# Recognition of a DUF1858 domain by an antibody Fv

The target was a DUF1858 domain-containing protein. Its binding site was a largely helical surface, where methionines and small side chains lay among lysines and other polar residues.

Target sequence: MYIDLNKSIYDLCKEDPKIIEIMNTLGFTDITKPAMMNTVGKMMTISKGARMKNIDITTIKNRFIEQGYNIGEAKEDPK

Starting Fv: VH: QVQLVQSGAEVKKPGESVKVSCKASGYPFDLALAHWVRQAPGQGLEWMGWIFLGNGKKQYNEKFKGRVTITADKSTSTAYMELSSLRSEDTAVYYCARIDLDSEYWGQGTTVTVSS VL: DIQMTQSPSSLSASVGDRVTITCKASQNIKKYLAWYQQKPGKAPKLLISSFGTLQSGVPSRFSGSGSGTDFTLTISSLQPEDFATYFCQQDYTETYTFGQGTKVEIK

Modelled complex:
């Protein structure tokens, strides 16, 4: 399974609803509310959220890896 | 560390309007819902509406029958709530709140007194 | 339009008591229910978000349970700082609804 941490949380959860459960285990429960998902979730990414909450993105990446995901990043590999 | 600072107390007469401001800092303006909640003296909490600061999408409590208007000004990072055709039962503390990914922040409240 | 009904409207309790407050929704809201604490002259404080998630800095004596229409806030051993008014709130729809509140007073 693949997850791009720079994709909107709305799009991630629409493609894979299991991500909602993982977000809850990380304590990001407000985004799971319908009003939040249909507004903020369309503009928020996991990367932006981690930065704004001063959460080490590595902690979040490891949680997804434990659940069987491969991590995608906005940064390109070298040549 | 989001901080919400609301405008000061207001005294109004029936039939007038009031506009309460809520200025935010420490959070990107367009990544939150801004809620307005009021509380009459000795009463519970009453949700009035929200605005999504990213695109201006809104929801209102139908109880207010179009008397409430919620807006935002991106250049000042300020949300507004305007309540028109004031009645004595609109006397309350008016709170703004902001909800982001995992946190909820509240302003200090603005007392609005409507008396004849 | 989802109505939220709290019970009781008020209660008196002593430090160390187990306190339970219930909240009923007029329709199935799954687990989309939050609990707030409010002290006099202060803004409400979120204690427990939807899915029973305890907020950061909230003591572990607070817990939320329930699903569907019936929900409970439990304070396992009441402390002096817990005397306050508690509100439930549904966030299942895009329009929010609060319960009428439950005042917890010193006996």
């Amino acid at each position: 399974m693949y997850i791009d941490l720079n994709k909107s949380i709305y799009d991630l959860c629409k493609e894979d609803p299991k991500i909602i459960e993982i977000m809850n285990t990380l304590g990001f429960t407000d985004i799971t509310k319908p009003a939040m998902m249909n507004t903020v979730g369309k503009m928020m990414t996991i990367s932006k959220g981690a930065r704004m909450k001063n959460i080490d993105i590595t902690t979040i990446k490891n949680r997804f890896i434990e659940q069987g995901y491969n991590i995608g990043e906005a940064k390109e590999d070298p040549k | 560390q989001v901080q919400l600072v609301q405008s000061g107390a207001e005294v109004k007469k029936p039939g007038e309007s009031v506009k309460v401001s809520c200025k935010a800092s420490g959070y990107p303006f367009d990544l939150a819902l801004a809620h307005w909640v009021r509380q009459a003296p000795g009463q519970g909490l009453e949700w009035m509406g929200w605005i999504f600061l990213g695109n201006g999408k809104k929801q209102y409590n139908e109880k207010f029958k179009g008397r409430v208007t919620i807006t935002a000004d991106k250049s000042t990072s300020t949300a507004y709530m305007e309540l028109s055709s004031l009645r004595s039962e609109d006397t309350a503390v008016y709170y703004c709140a902001r909800i982001d990914l995992d946190s909820e922040y509240w302003g200090q409240g603005t007392t609005v007194t409507v008396s004849s | 339009d989802i109505q939220m009904t709290q019970s009781p409207s008020s209660l008196s309790a002593s430090v160390g008591d187990r306190v339970t407050i219930t909240c009923k929704a007029s329709q199935n809201i799954k687990k989309y229910l939050a609990w707030y604490q409010q002290k006099p002259g202060k803004a409400p404080k979120l204690l427990i978000s939807s899915f029973g998630t305890l907020q950061s800095g909230v003591p572990s004596r607070f817990s939320g349970s329930g699903s569907g229409t019936d929900f409970t806030l439990t304070i396992s051993s009441l402390q002096p700082e817990d005397f306050a008014t508690y509100f439930c709130q549904q966030d299942y729809t895009e329009t929010y609804t609060f319960g009428q509140g439950t005042k917890v007073e010193i006996k």

Every structure here was computed, and every effect on binding was judged from a predicted interface rather than measured. Numbering is sequential along each chain and follows no antibody scheme. Binder residues carry the prefix VH or VL, and unprefixed residues belong to the target. Each mutant was compared with the baseline, the best design up to that point.

In the starting complex, VH Leu31 lay against Met43, Met44 and Met52, while VH Leu33, VH Trp50 and VH Phe52 gathered around Thr39. VH Asp100 and VH Asp102 formed salt bridges with Lys53, as did VL Asp91 with Lys33.

## VH p.Tyr27Phe + VH p.Leu33Lys + VH p.Ser103His + VL p.Thr53Ser

When these four replacements were modeled, the complex was greatly destabilized. No reliable binding orientation emerged. VH Leu33 had rested on Ala35, Met36 and Thr39, which offer a lysine no countercharge. Burying a charge there may have been costly, although its effect could not be separated from the other changes.

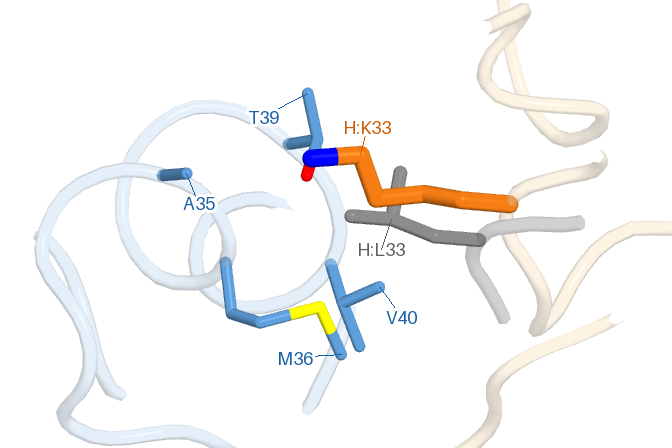
VH p.Leu33Lys beside Ala35, Met36, Thr39 and Val40, with the old side chain gray, the new one orange and target residues blue. Throughout, dashed lines are the polar contacts of just the one model drawn; some don't hold up in repeat predictions, and the text doesn't count them.

## VH p.Leu31Gly + VH p.Leu33Ile + VH p.Ile99Val

Were this set adopted, the target was predicted to be held about equally tightly. VH Gly31 gave up the leucine's methionine packing and only grazed Val40 and Met44. VH Ile33 retained Ala35 and Met36 but not Thr39, and VH Val99 still met Asp30 and Met36. The contacts did not explain why the lost packing cost so little.

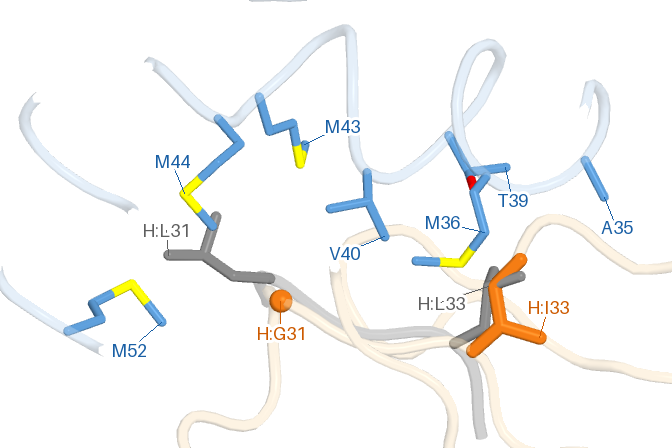
VH p.Leu33Ile + VH p.Leu31Gly with Ala35, Met36, Thr39, Met43, Met44 and Met52.

## VL p.Tyr32Phe

Predicted affinity after VL p.Tyr32Phe stood level with that of the baseline. Either ring lay against Pro34 from CDR-L1, suggesting that the hydroxyl added little in this arrangement. Tyrosine was retained.

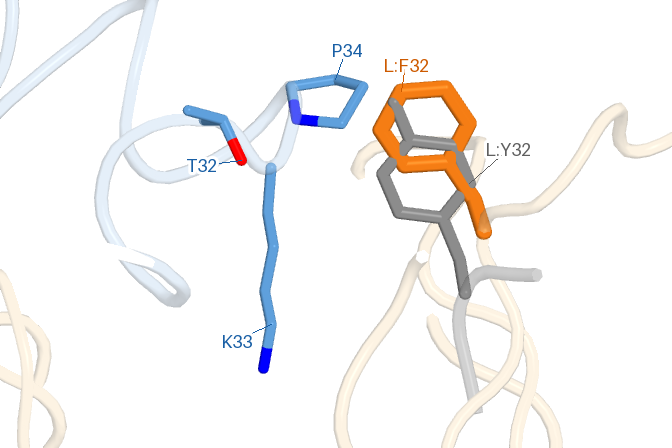
VL p.Tyr32Phe beside Thr32, Lys33 and Pro34.

## VH p.Tyr27Ile

When VH p.Tyr27Ile was modeled, the stability of the complex was essentially unaffected. This CDR-H1 tyrosine had only brushed Met52, and isoleucine made no persistent contact, as might suit a peripheral position. Elsewhere, VL Phe51 gained packing against Glu21 without evident benefit.

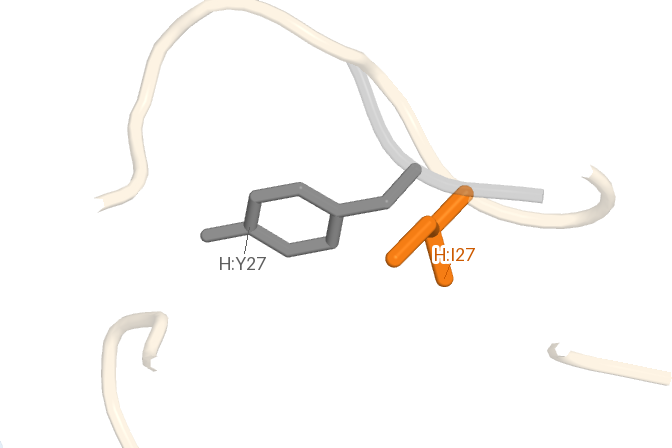
VH p.Tyr27Ile, with the old binder laid onto the new pose and no target residue near enough to draw.

## VH p.Asp100His

With VH p.Asp100His, the target was expected to be held about as tightly as before. The salt bridge from this CDR-H3 position to Lys53 disappeared, and histidine merely skimmed Asp30 and Met36. The ion pair therefore seemed dispensable, perhaps because its attraction barely repaid the cost of desolvation. The starting Fv remained the baseline.

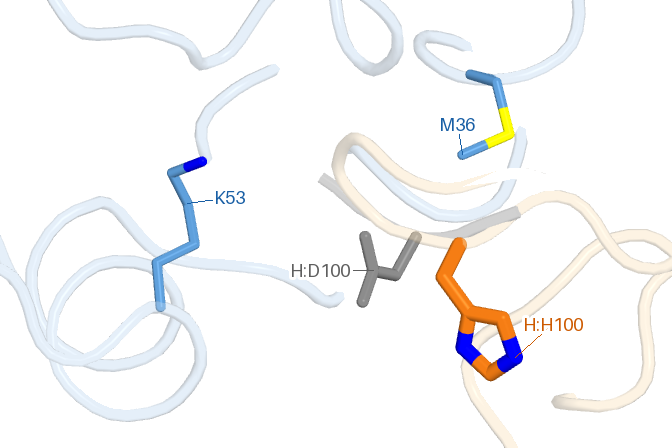
VH p.Asp100His with Met36 and Lys53.

## VH p.Leu31Tyr

Computed affinity after VH p.Leu31Tyr stood above that of the baseline. Tyrosine preserved the packing against Met43, Met44 and Met52 and added a hydrogen bond to Lys48. Aromatic rings pair well with flexible, polarizable methionines, and a polar tip reaching beyond that patch plausibly supplied the gain. This mutant became the baseline.

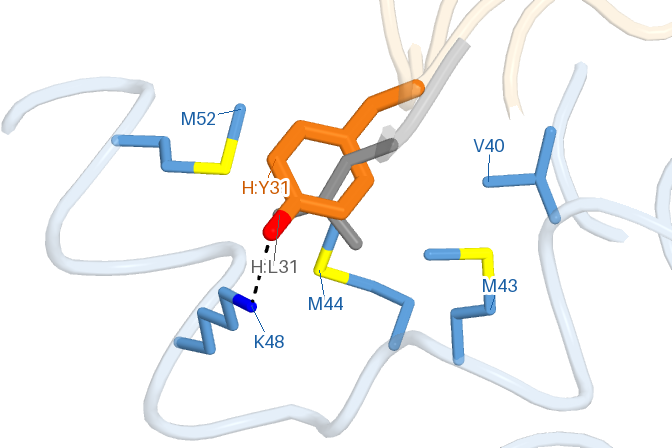
VH p.Leu31Tyr among Val40, Met43, Met44, Lys48 and Met52.

## VH p.Tyr31Gln + VH p.Trp50Ile + VH p.Asp100Met + VL p.Asp91Tyr

Modeling these replacements together destabilized the complex. VH Gln31 lost the methionine packing and the Lys48 bond, while VH Ile50 reached Ala35 but no longer Thr39. The salt bridges of both replaced aspartates vanished, although VL Tyr91 settled against Thr32, Lys33 and Pro34. Reduced aromatic coverage by VH was a plausible cause, but no single replacement could be blamed.

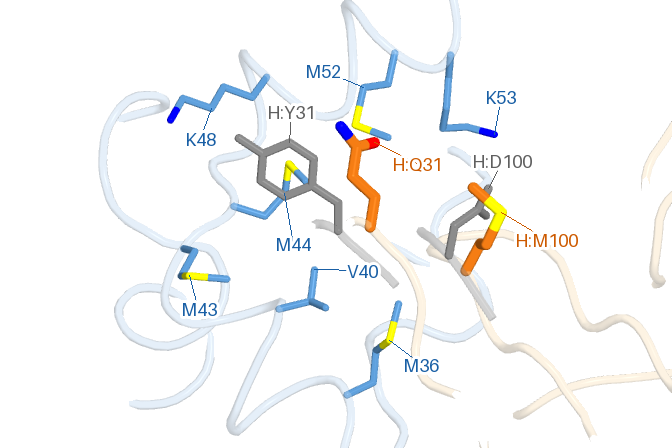
VH p.Tyr31Gln + VH p.Asp100Met with Met36, Met43, Met44, Lys48, Met52 and Lys53.

## VH p.Pro28Thr + VH p.Leu33His + VL p.Tyr92Gly

With this trio adopted, the target was predicted to be held far more tightly. VH His33 kept the leucine's contacts with Ala35, Met36 and Thr39 and also hydrogen-bonded to Thr39. The other two positions had little contact with the target before or after.

The wider interface adjusted: VH Tyr31 gained Val40, and VH Lys57 reached Thr39 while approaching Lys42. VH Ile99 lost its packing and VH Asp100 its salt bridge. Histidine's ability to pack while satisfying a threonine hydroxyl offered an explanation, though this mutant did not isolate it. All three replacements were carried forward.

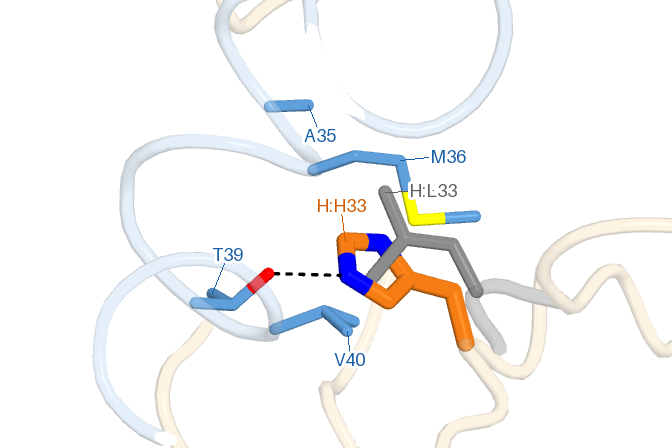
VH p.Leu33His beside Ala35, Met36, Thr39 and Val40.

## VH p.Leu101Phe + VL p.Tyr32Pro + VL p.Ser50Thr + VL p.Phe51Asp

Predicted affinity after these replacements fell below that of the baseline. VL Tyr32 had by now been hydrogen-bonding to Asn24 and Thr32 and packing against Thr32 and Lys33, none of which proline sustained. VH Phe101 exchanged Ile31 and Met52 for other neighbors, including Met36 and Met44. VL Asp51 bonded to Thr29 but left Asn24, and VL Thr50 remained marginal. The new contacts apparently failed to repay the losses.

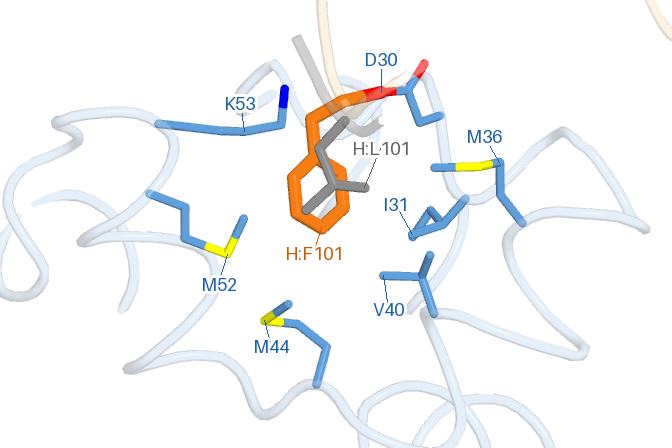
VH p.Leu101Phe among Asp30, Ile31, Met36, Val40, Met44, Met52 and Lys53.

## VH p.His33Asn

When VH p.His33Asn was modeled, the complex was destabilized. Asparagine kept the Thr39 hydrogen bond and the Met36 contact but no longer packed against Ala35 or Thr39. Nearby packing on Val40 and Met52 also lapsed, although VH Ile99 and VH Asp100 regained their earlier contacts. The hydrogen bond alone thus seemed insufficient, and the imidazole ring probably mattered for its shape too.

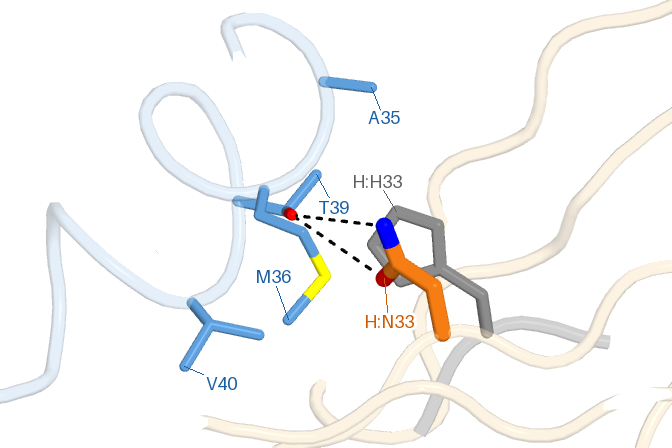
VH p.His33Asn beside Ala35, Met36, Thr39 and Val40.

## VH p.Lys57Glu

Were VH p.Lys57Glu adopted, the target was expected to be held about equally tightly. Glutamate maintained the contact from CDR-H2 to Thr39 and removed the positive charge near Lys42. That apparent repulsion may have been screened by solvent, leaving little to gain. Lysine stayed.

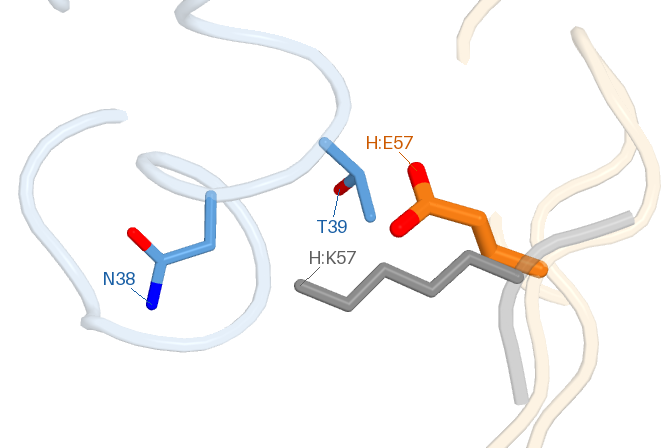
VH p.Lys57Glu with Asn38 and Thr39.

## VH p.Tyr31Arg + VH p.Phe52Arg + VH p.Leu101Ala + VL p.Phe51Tyr

Computed affinity after this set stood far below that of the baseline, and the mutant could not be placed on the target with confidence. The three original VH side chains had together covered Ile31, Val40, Met43, Met44 and Met52. Arginines probably suited this nonpolar, lysine-bordered surface poorly, and alanine could have left a cavity, but the individual effects were unresolved.

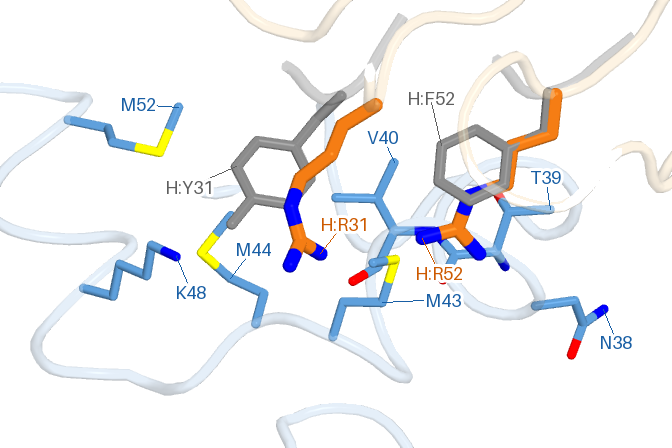
VH p.Tyr31Arg + VH p.Phe52Arg laid onto the earlier pose, with Thr39, Val40, Met43, Met44, Lys48 and Met52.

## VH p.Tyr31Phe + VH p.Phe52Tyr + VH p.Leu101His + VL p.Tyr32Val

When this combination was modeled, the complex was strongly destabilized. VH Phe31 lacked the bond to Lys48, VH Tyr52 lost Met43, and VL Val32 kept only Lys33, forfeiting the tyrosine's hydrogen bonds. VH His101 made backbone hydrogen bonds to Asp30 and Ile31 but left Val40. A polar ring among Phe28, Ile31 and Met52 may have compounded the other losses.

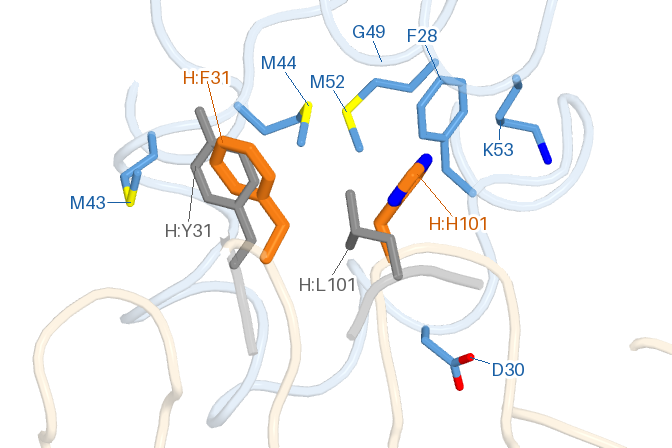
VH p.Leu101His + VH p.Tyr31Phe with Phe28, Asp30, Met43, Met44, Met52 and Lys53.

## VH p.Tyr31Leu + VH p.Asp102Leu + VL p.Asp91Gln + VL p.Glu94Leu

With these four replacements, the target was predicted to be held more tightly. VH Leu102 packed against Met52 and Lys53, where aspartate had been making only glancing contact. In CDR-L3, VL Gln91 exchanged the Lys33 salt bridge for a hydrogen bond, and VL Leu94 kept Pro34 and Asn38 while losing the bond to the latter. VH Leu31 retained only Met43.

Added nonpolar packing and fewer carboxylates to desolvate may have outweighed the loss of the tyrosine, so the return to leucine was not necessarily helpful itself. All four entered the baseline.

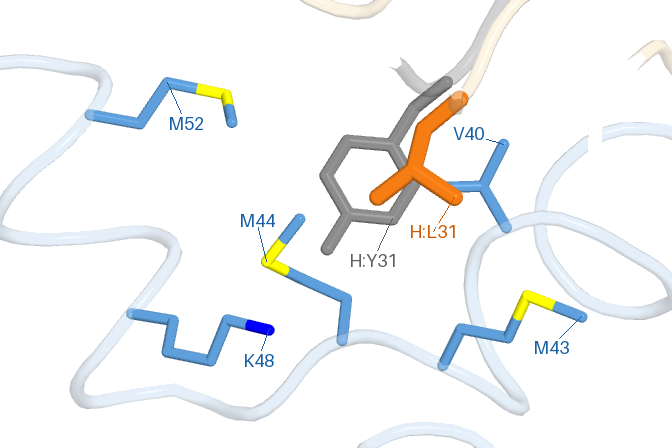
VH p.Tyr31Leu among Val40, Met43, Met44, Lys48 and Met52.

## VL p.Tyr32Arg

Predicted affinity after VL p.Tyr32Arg lay far below that of the baseline, with no dependable binding geometry. Tyrosine had bonded to Asn24 and Thr32, including the latter's backbone, while resting against Thr32 and Lys33. Since phenylalanine had been tolerated in the starting Fv, losing the ring or bringing a positive charge near Lys33 seemed likely causes, though the hydroxyl might also have mattered by this stage.

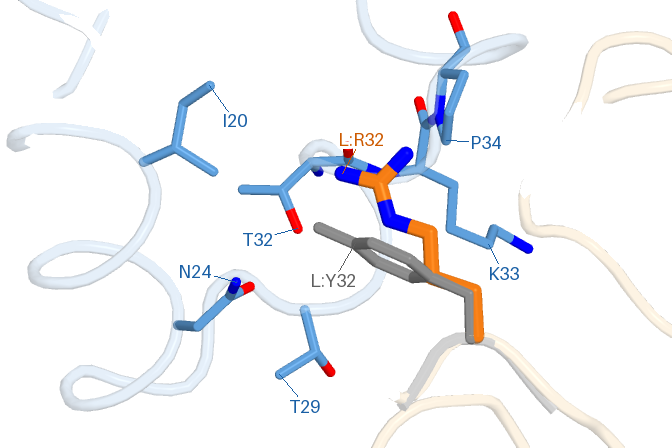
VL p.Tyr32Arg laid onto the earlier pose, with Ile20, Asn24, Thr29, Thr32, Lys33 and Pro34.

## VH p.Leu31Tyr + VH p.His33Asn + VH p.Leu101Ile

When these three were modeled, the complex was greatly destabilized. The Fv shifted on the target, and VH Tyr31 met Met43 and Met44 without recovering Lys48. VH Asn33 kept only its Thr39 hydrogen bond. VH Ile101 touched Met44 alone, whereas leucine had also reached Asp30, Ile31, Val40 and Met52. Asparagine had already been unfavorable by itself, and isoleucine's branching near the backbone may have worsened the fit.

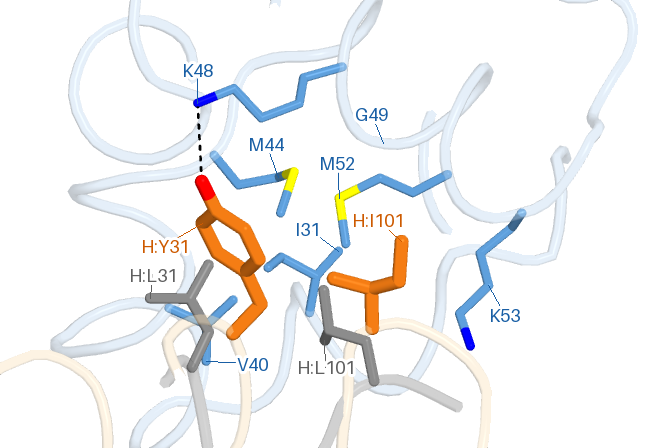
VH p.Leu101Ile + VH p.Leu31Tyr with Ile31, Val40, Met44, Lys48, Met52 and Lys53.

## VH p.Trp50Arg + VL p.Thr53Asn + VL p.Tyr96Val

Were this set adopted, the target was expected to be held far more weakly. VH Trp50 had covered Ala35 and Thr39, with VL Tyr96 also against Ala35. Arginine scarcely reached that alanine, valine made no lasting contact, and VH His33 lost its packing on Thr39. VL Asn53 gained Thr29 packing and a bond to the Asn24 backbone, apparently too little to offset the missing aromatic rings.

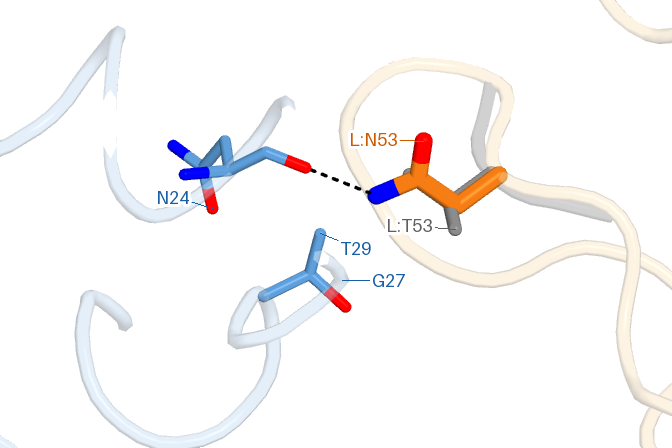
VL p.Thr53Asn with Asn24, Gly27 and Thr29, the old binder laid onto the new pose.

## The resulting Fv and the target's preferences

The best design was the mutant formed by VH p.Tyr31Leu + VH p.Asp102Leu + VL p.Asp91Gln + VL p.Glu94Leu, which also inherited VH Thr28, VH His33 and VL Gly92. Its interface was modeled with confidence, and its predicted binding was far better than at the start.

Final Fv: VH: QVQLVQSGAEVKKPGESVKVSCKASGYTFDLAHAHWVRQAPGQGLEWMGWIFLGNGKKQYNEKFKGRVTITADKSTSTAYMELSSLRSEDTAVYYCARIDLLSEYWGQGTTVTVSS VL: DIQMTQSPSSLSASVGDRVTITCKASQNIKKYLAWYQQKPGKAPKLLISSFGTLQSGVPSRFSGSGSGTDFTLTISSLQPEDFATYFCQQQGTLTYTFGQGTKVEIK

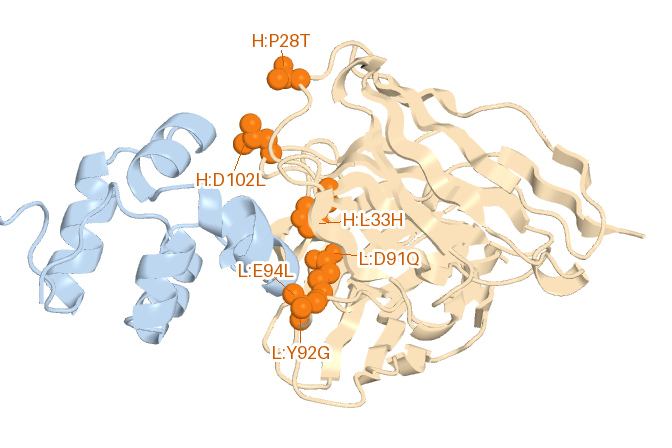
The whole final complex, with the target pale blue, the binder pale orange and side chains differing from the start as orange spheres.

The predictions favored rings around Ala35 and Thr39: VH His33, which both packed and hydrogen-bonded, supported by VH Trp50, VH Phe52 and VL Tyr96. They favored an aromatic residue at VL position 32, against Thr32 and Lys33. The methionine-rich patch was served by VH Leu101 and VH Leu102, while neutral VL Gln91 and VL Leu94 met Lys33, Pro34 and Asn38. Of these choices, only VH His33 and VL Tyr32 were tested singly. At VH position 31, tyrosine helped when it reached Lys48 but was not essential.

The predictions argued against lysine or arginine at the main packing positions, against shrinking the interface rings, and against replacing VH Leu101, which fared poorly in every combination tried. Removing the VH Asp100 salt bridge or the like-charge pairing at VH Lys57 made little difference. Overall, they favored close nonpolar and aromatic packing, supplemented by hydrogen bonds, over the matching of charges.